Substitutions in a minibinder against a halobacterial GrpB family protein

The target is a GrpB family protein from Halobacteria, or possibly one domain of it.

Target sequence: MSETPIKVVEYNPNWPNQFKSERQRLTTVLNEYTARIEHIGSTAVEGLRAKPIIDITAVVTDLNGLWGDIDKLSAGFGYELSHIPSNWLFLQRTEDSGQSYNLHLIKESSNQWKDDLLFREYLRSYPDVRNEYATVKQEAAESHPNNITEYNAAKNDFCASVLERAKDDDSIQISTRES

The binder is a helical miniprotein of 69 residues.

Starting sequence: MRMTLEDVKRELKKLVREEARRNGKYSEEYVEELIRGLVSAADFMIEEGGADPDEFFRRMKRWIKKKLR

Predicted starting complex, target first:
Amino acid sequence: MSETPIKVVEYNPNWPNQFKSERQRLTTVLNEYTARIEHIGSTAVEGLRAKPIIDITAVVTDLNGLWGDIDKLSAGFGYELSHIPSNWLFLQRTEDSGQSYNLHLIKESSNQWKDDLLFREYLRSYPDVRNEYATVKQEAAESHPNNITEYNAAKNDFCASVLERAKDDDSIQISTRES
Amino acid sequence: MRMTLEDVKRELKKLVREEARRNGKYSEEYVEELIRGLVSAADFMIEEGGADPDEFFRRMKRWIKKKLR
């Protein structure tokens, strides 16, 4: 079963502004249910080749309130629930321009969102590791050009090692406040 | 009257299997993975999050039917 071909493209300096615009939109629905809305993933790291999909984490503090309003994300904002990972919800949107967004609704008590931010900060702090990750992604895309599951699996060991290094690096910190 | 969390889990599993059987193109492993995710979502949205079980079930039912179409 074929999926959309995987494309890893050069860093687009507009990605931060596209995230900021989307965060502003999402705030109109999510503000009272979330502590933070963060730009995560490879598009959040300047200079890093990436799939051109903006990954966003909304850290949820009020699950019941959010659930009562979840239809606002689909009906008015173009997000569709794609799958349900353990501990969070994953929604996807593609705007008319073709730009795609992945929205991760992660409960605040989960460590996953903190791990995602540590990973981001490590890559922002160490350009040689960032460049190594770019190579890992390119090789994964060449080996698995039509299989997102195998593409992601091919990166797992590298990503896990980066996260371990980030957790052990006292100079890598994440803010407890929204940036 | 109102569904319990266990009612929701049971009915979601039944629905996924019924819809996947009707279509016929989904592997048993895919179906079981989808069920595990929905059961996990029910636990944290209903038990931890306080979502109304009947409303949660109605929304997931619509999503399952769309997903497995």

The site on the target combines helical residues, including L63, N64, W67, I70 and D71, with strand residues E80 to H83, L91 and K107, and loop residues such as I84 and W88. The binder initially faces it with helix 2, helix 3 and the loop between them. All structures and binding effects described here are computed, not measured.

Each variant is made from, and compared with, the best design so far, called the reference. Substitutions always refer to the binder.

Variant 1. Assuming the binder acquires S27→T/V39→S/G49→A, the complex is predicted to be about as stable as before. Positions 27 and 39 have no lasting contact with the target in either form. At the end of helix 2, G49 only grazes target L63 and N64, whereas alanine rests against L63, as binder M45 now does too. Binder A51, however, loses its backbone hydrogen bond to target N64. These small changes may cancel, and the starting design remains the reference.

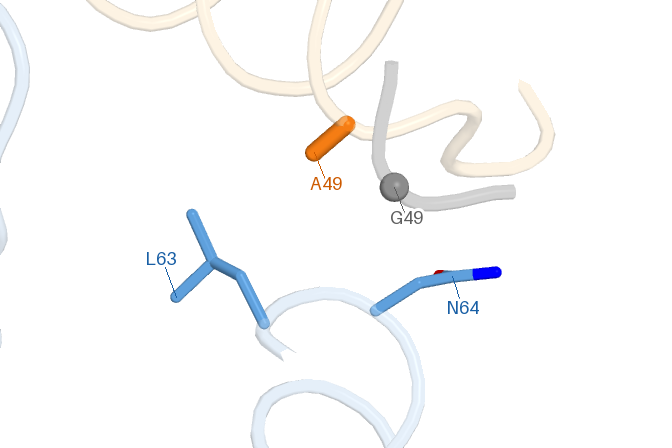
G49→A beside target L63 and N64, with the old side chain in gray, the new one in orange and target residues in blue. Each close-up shows one of several predicted models, with close polar atoms joined by dashes; the discussion ignores those that don't recur across predictions.

Variant 2. The G49→L variant is likely to bind the target more avidly than the reference. Leucine reaches both target L63 and K107, and its backbone takes over the hydrogen bond to target N64 from binder A51. Binder A51 and M60 lose contact with target W67, while M60 finds target L81. The gain plausibly comes from covering nonpolar surface that glycine leaves open and alanine only partly reaches. L49 is carried forward.

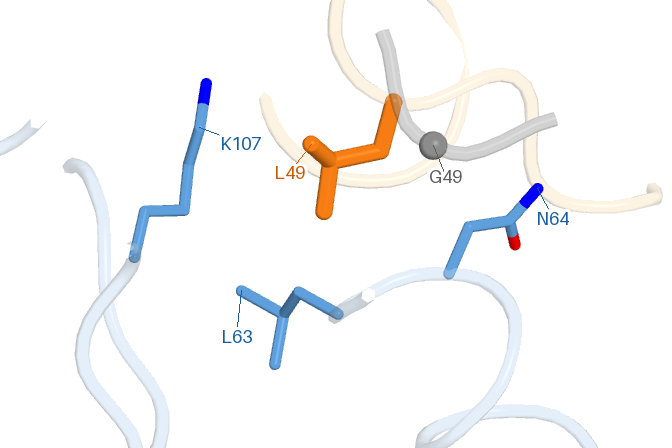
G49→L with target L63, N64 and K107.

Variant 3. With L49→H/W63→E/K66→R, the binder may well bind far less avidly, and no reliable bound arrangement emerges. In the reference, binder W63 in helix 3 lies against target L81 and S82 and hydrogen-bonds to the L81 backbone. Glutamate would replace that broad ring with a negative charge near target E80, and histidine would make the patch at position 49 more polar. Arginine keeps the charge with which K66 pairs with target E80. The first two look the likelier causes, but their effects cannot be separated, and the reference stands.

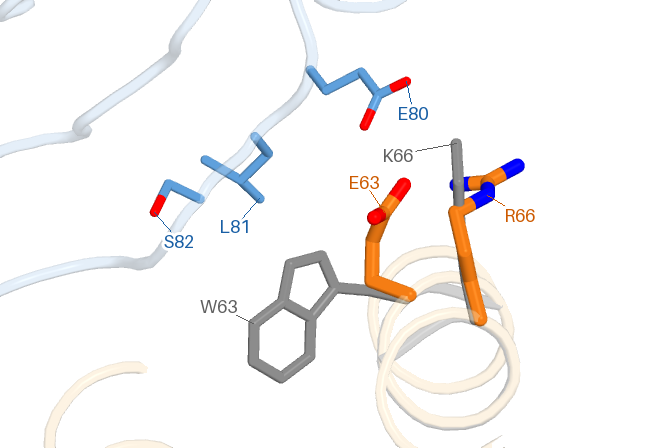
W63→E and K66→R laid onto the earlier design's pose, with target E80, L81 and S82.

Variant 4. The predicted outcome of A41→V/M45→F/E55→R for engagement of the target is a large loss. In the reference, A41 and M45 in helix 2 meet target I84 and W67 respectively, while E55 in helix 3 only brushes target G68. A branched valine and a rigid phenylalanine may crowd a closely fitted surface, although the variant yields no dependable model in which to check this. None of the three is kept.

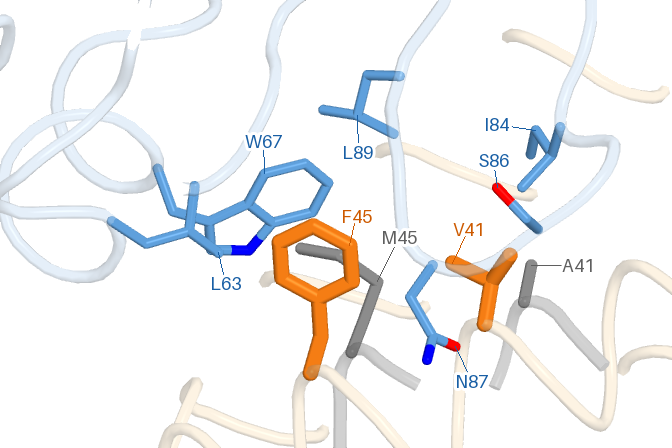
M45→F and A41→V with target L63, W67, I84, S86, N87 and L89.

Variant 5. Introducing E48→N/A51→V/K66→R into the binder increases its predicted affinity. In the connecting loop, valine settles against target N64 and W67, which alanine scarcely reaches. R66 preserves the salt bridge to target E80, and binder M45 gains contact with target L89. Asparagine at 48 gives up the salt bridge to target K107, so that pair is evidently dispensable here. Better filling at 51 is an attractive explanation, but the credit belongs to the set, which becomes the new reference.

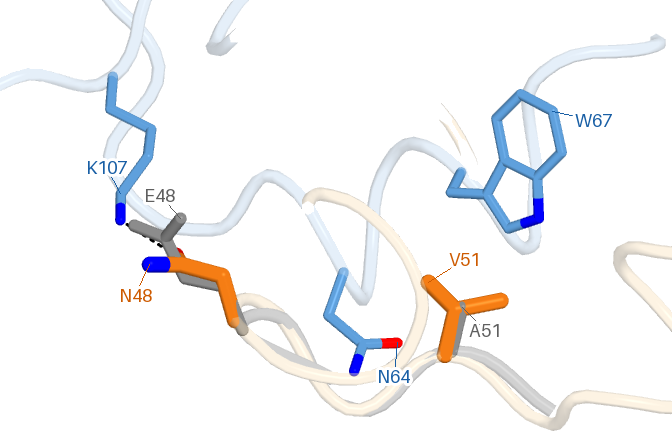
A51→V and E48→N with target N64, W67 and K107.

Variant 6. Assuming the binder acquires F44→D, the modelled complex is far less stable. F44, in helix 2, spreads across target L63, I84, S86, N87, W88 and K107. Aspartate offers only a salt bridge to K107. Nearby packing also rearranges: binder A41 and M45 leave target I84, and M45 trades target L89 for W88. The charge pair on so short a side chain apparently cannot repay the lost surface, and F44 stays.

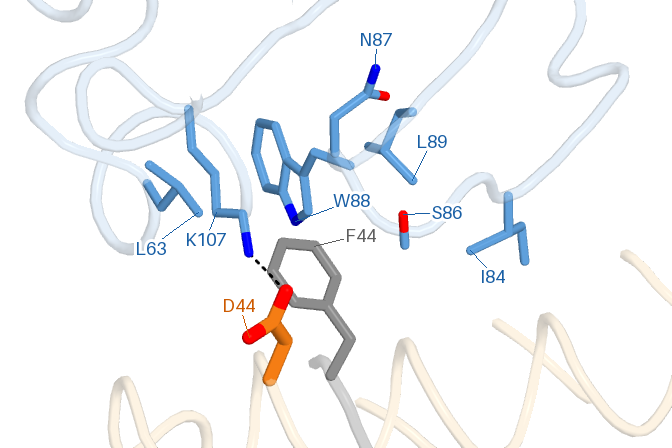
F44→D with target L63, I84, S86, N87, W88, L89 and K107.

Variant 7. The V51→M variant is likely to bind far less avidly than the reference, and it finds no convincing placement on the target. Valine fits against target N64 and W67 with a compact side chain. Methionine is also nonpolar, but longer and more flexible, which suggests that this loop position has limited room. V51 is retained.

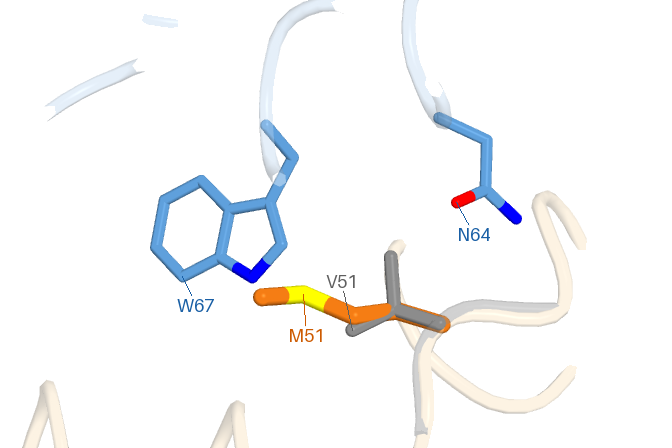
V51→M laid onto the earlier design's pose, with target N64 and W67.

Variant 8. With D54→N, the binder may well bind just as before. Neither residue at this helix 3 position keeps in contact with the target, so removing the charge probably matters little to the interface. The reference is unchanged.

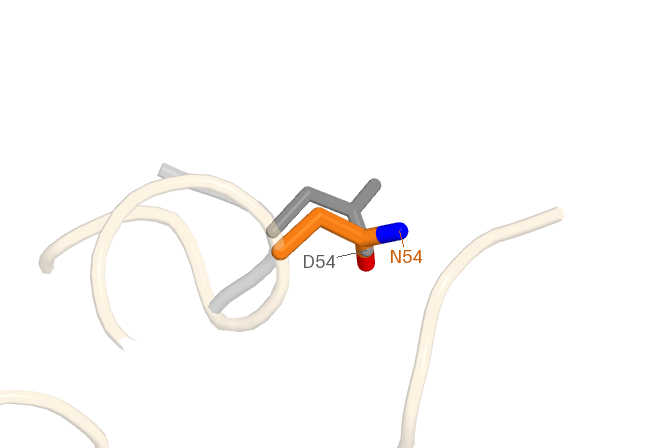
D54→N, with no target residue close enough to be drawn.

Variant 9. The computed outcome of M1→S/A41→Y/E55→D is a large loss of engagement. Position 1 remains clear of the target. Tyrosine at 41 meets target H83 instead of I84, and D55 forms a hydrogen bond to target W67, which E55 hardly reaches. Meanwhile, binder M45 leaves target I84, F44 leaves target K107, and L49 loses its backbone bond to target N64. The bulky ring may unseat helix 2, showing how new contacts can come at the cost of established ones. The set is dropped.

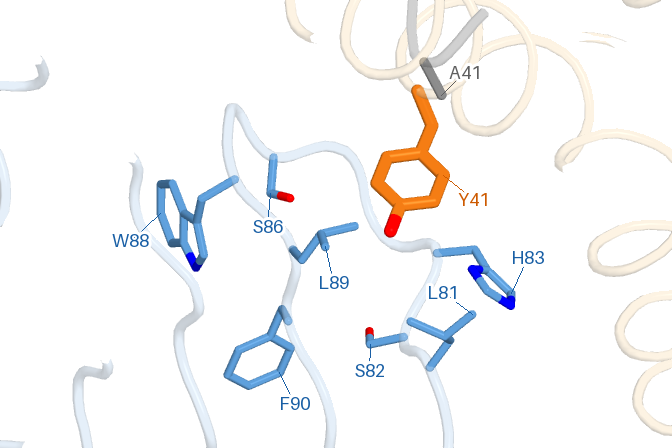
A41→Y with target L81, S82, H83, S86, W88, L89 and F90.

Variant 10. Introducing E55→R/F56→S/R59→Y sharply decreases predicted affinity and leaves the binding geometry uncertain. All three positions lie in helix 3 near target W67. In the reference, F56 and R59 both lean on that ring, and R59 also contacts target I70 and pairs with D71. Serine would remove most of the nonpolar side chain at 56, and tyrosine cannot form the salt bridge. Either could contribute, as could the charge reversal at 55. The reference stands.

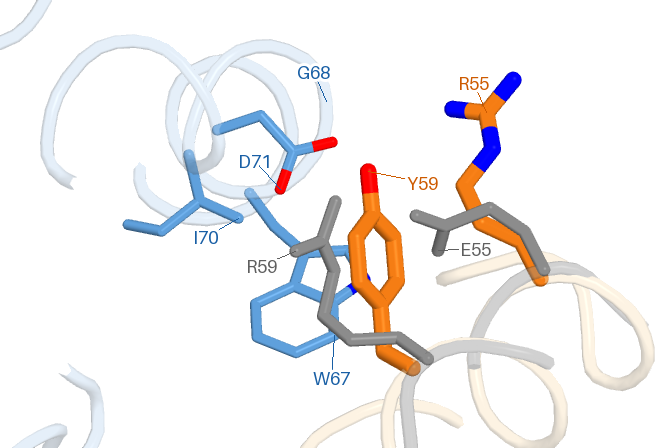
R59→Y and E55→R laid onto the earlier design's pose, with target W67, G68, I70 and D71.

Variant 11. Assuming the binder acquires N23→R/F44→D/E55→D, the complex is expected to be less stable. Position 23 stays away from the target, and position 55 still only skims target W67. D44 again exchanges broad aromatic contact for a salt bridge to target K107, and binder M45 again leaves target I84 and L89. The loss is milder than with F44→D alone. New contacts from binder W63 to target I84 and binder K67 to the target S82 backbone may help, but how the other substitutions would bring this about is unclear. Nothing is carried forward.

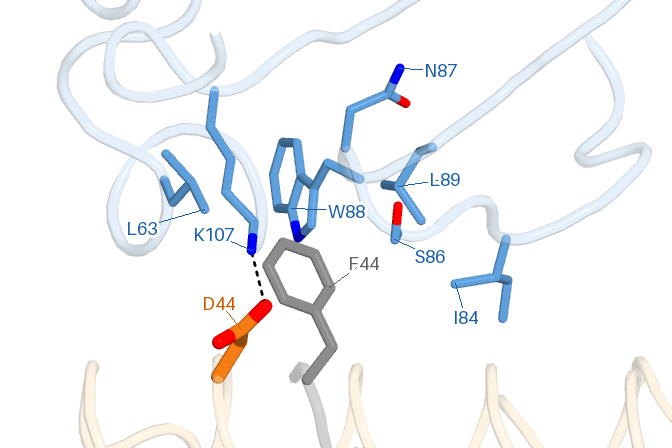
F44→D with target L63, I84, S86, N87, W88, L89 and K107.

Variant 12. The L49→D variant is likely to bind far less avidly than the reference, with no trustworthy model of the complex. Leucine covers target L63 while its backbone bonds to target N64. Aspartate would put a charge against that nonpolar side chain, presumably paying to shed water in a way that nearby target K107 does not offset. L49 stays.

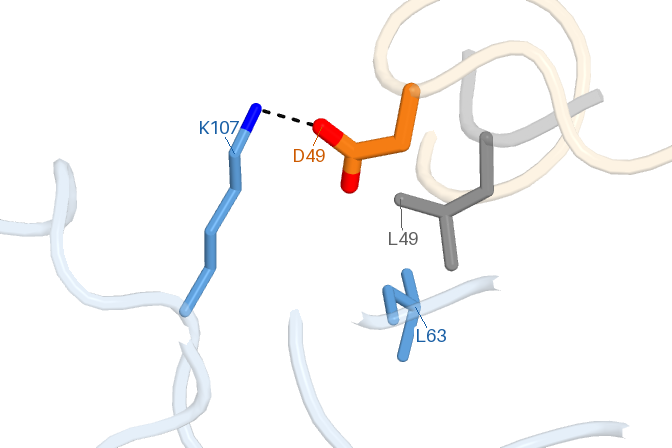
L49→D with target L63 and K107.

Variant 13. With L49→V/F56→L/R59→E, the binder may well bind far less avidly, and its position on the target is unresolved. Valine has less reach toward target L63, and leucine offers target W67 less surface than phenylalanine does. Glutamate at 59 would turn the salt bridge with target D71 into a repulsion. All three are plausible liabilities, none is isolated, and the reference remains.

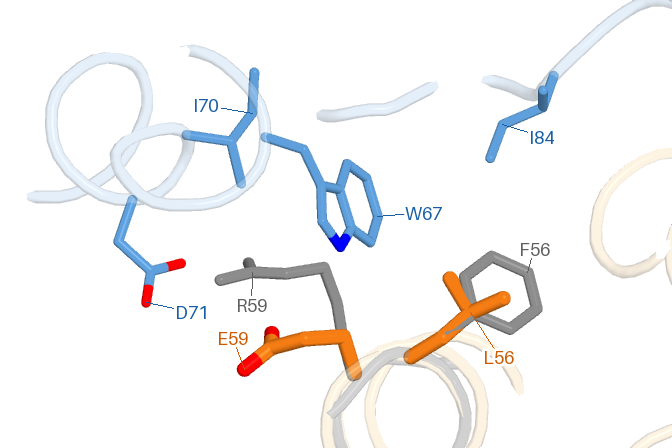
R59→E and F56→L laid onto the earlier design's pose, with target W67, I70, D71 and I84.

Variant 14. The predicted outcome of F44→E/N48→L/R59→K for engagement of the target is a large improvement. The binder shifts on the site. E44 gives up the wide footprint of phenylalanine but both lies against target K107 and forms a salt bridge with it. L48 has no persistent target contact. K59 lacks the arginine's contacts with target I70 and D71, but stays on W67 and hydrogen-bonds to the backbone of W67 and G68.

Binder A41 and M45 leave target I84, and the earlier part of helix 2 comes into play: L34 meets I84, while Y30 rests on target H83 and bonds to the S82 backbone. The gain probably reflects this new seating as a whole. All three substitutions enter the reference.

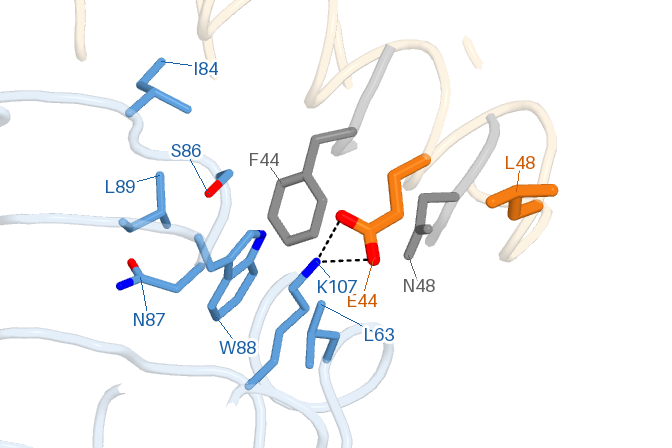
F44→E and N48→L with target L63, I84, S86, N87, W88, L89 and K107.

Variant 15. Introducing E44→D into the binder greatly decreases its predicted affinity. The salt bridge to target K107 survives, but the packing against that lysine does not. Binder Y30 and L34 lose their hold on target S82, H83 and I84, while binder W63 and K67 regain contacts along this stretch that they had in the starting design. Charge alone is therefore not enough, and the extra methylene of glutamate seems to let the ion pair coexist with the shifted seating. E44 is retained.

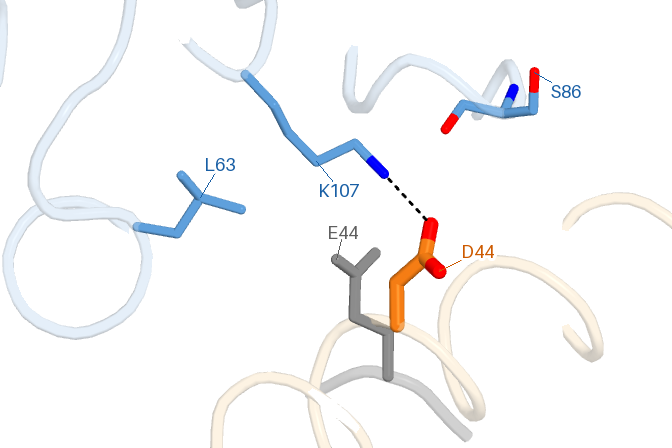
E44→D with target L63, S86 and K107.

Variant 16. Assuming the binder acquires K59→R, the modelled complex is far less stable. Arginine recovers the contact with target I70 and the salt bridge to D71, but loses the backbone bond to target G68. The binder moves again, and its Y30 and L34 come away from the target. This single reversal shows that lysine matters in the present background, probably because it supports the seating that engages more of helix 2. K59 stays.

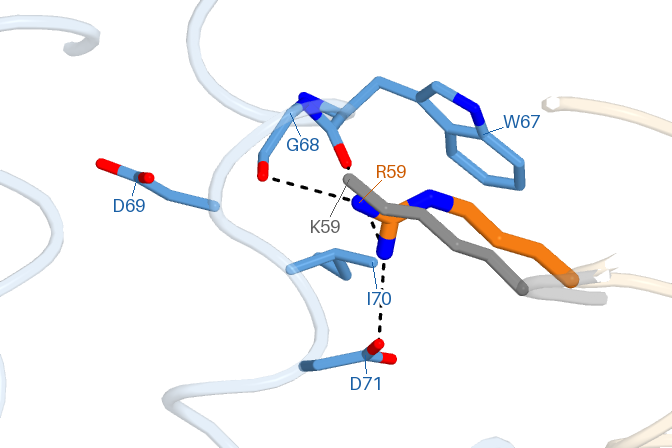
K59→R with target W67, G68, D69, I70 and D71.

Variant 17. The N23→A/L34→Y/A41→Y variant is likely to bind far less avidly than the reference. Position 23 again makes no contact. Y41 reaches target I84, W88 and L89, where alanine only grazes I84. Y34, however, moves from target I84 to H83, binder Y30 loses target S82 and H83, and binder M60 leaves I84. The added rings appear to displace useful contacts, though the blame cannot be divided between them. The set is not kept.

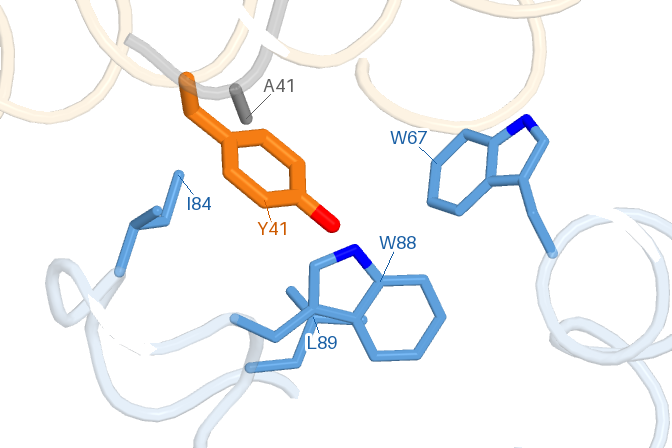
A41→Y with target W67, I84, W88 and L89.

The best design overall is variant 14, which differs from the start by F44→E/E48→L/G49→L/A51→V/R59→K/K66→R. It is predicted to bind far better than the starting design, and its interface is modelled with confidence.

Final sequence: MRMTLEDVKRELKKLVREEARRNGKYSEEYVEELIRGLVSAADEMIELLGVDPDEFFRKMKRWIKRKLR

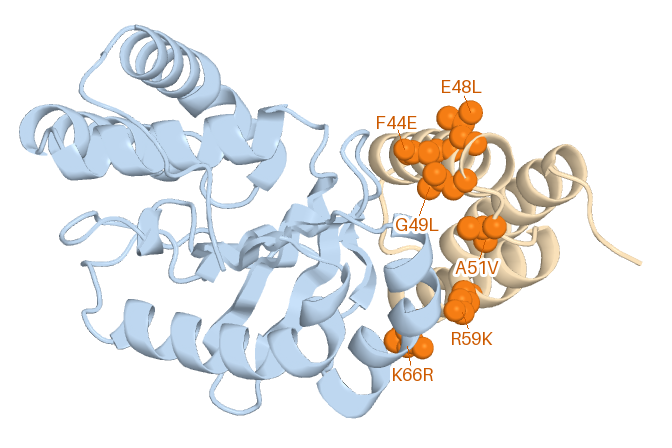
The whole final complex, with the target in pale blue, the binder in pale orange and side chains that differ from the start as orange spheres.

The predictions favor a binder that surrounds target W67 and L63 with well-fitted nonpolar side chains: methionine at 45 and 60, leucine at 49, a compact valine at 51 and phenylalanine at 56. Binder Y30, L34 and L38 extend the interface over target S82 to I84. Binder W63 provides another broad contact, spanning target I70, L73, S74, E80, L81 and L91 and hydrogen-bonding to D71. Several of these roles rest on modelled contacts rather than on single substitutions.

Among charged residues, the predictions favor exact reach: glutamate at 44 for target K107, and lysine at 59 for the backbone of target W67 and G68. In the final model, binder R62 pairs with target D71, and binder R66 bonds to target S74 and lies against E80. The changes to avoid are aspartate at 44 or 49, methionine at 51 and, in the final seating, arginine at 59. Larger residues at 41 are also suspect, although they appear only in combinations. On this target, an added salt bridge or ring seems worthwhile only when it keeps both helices well seated.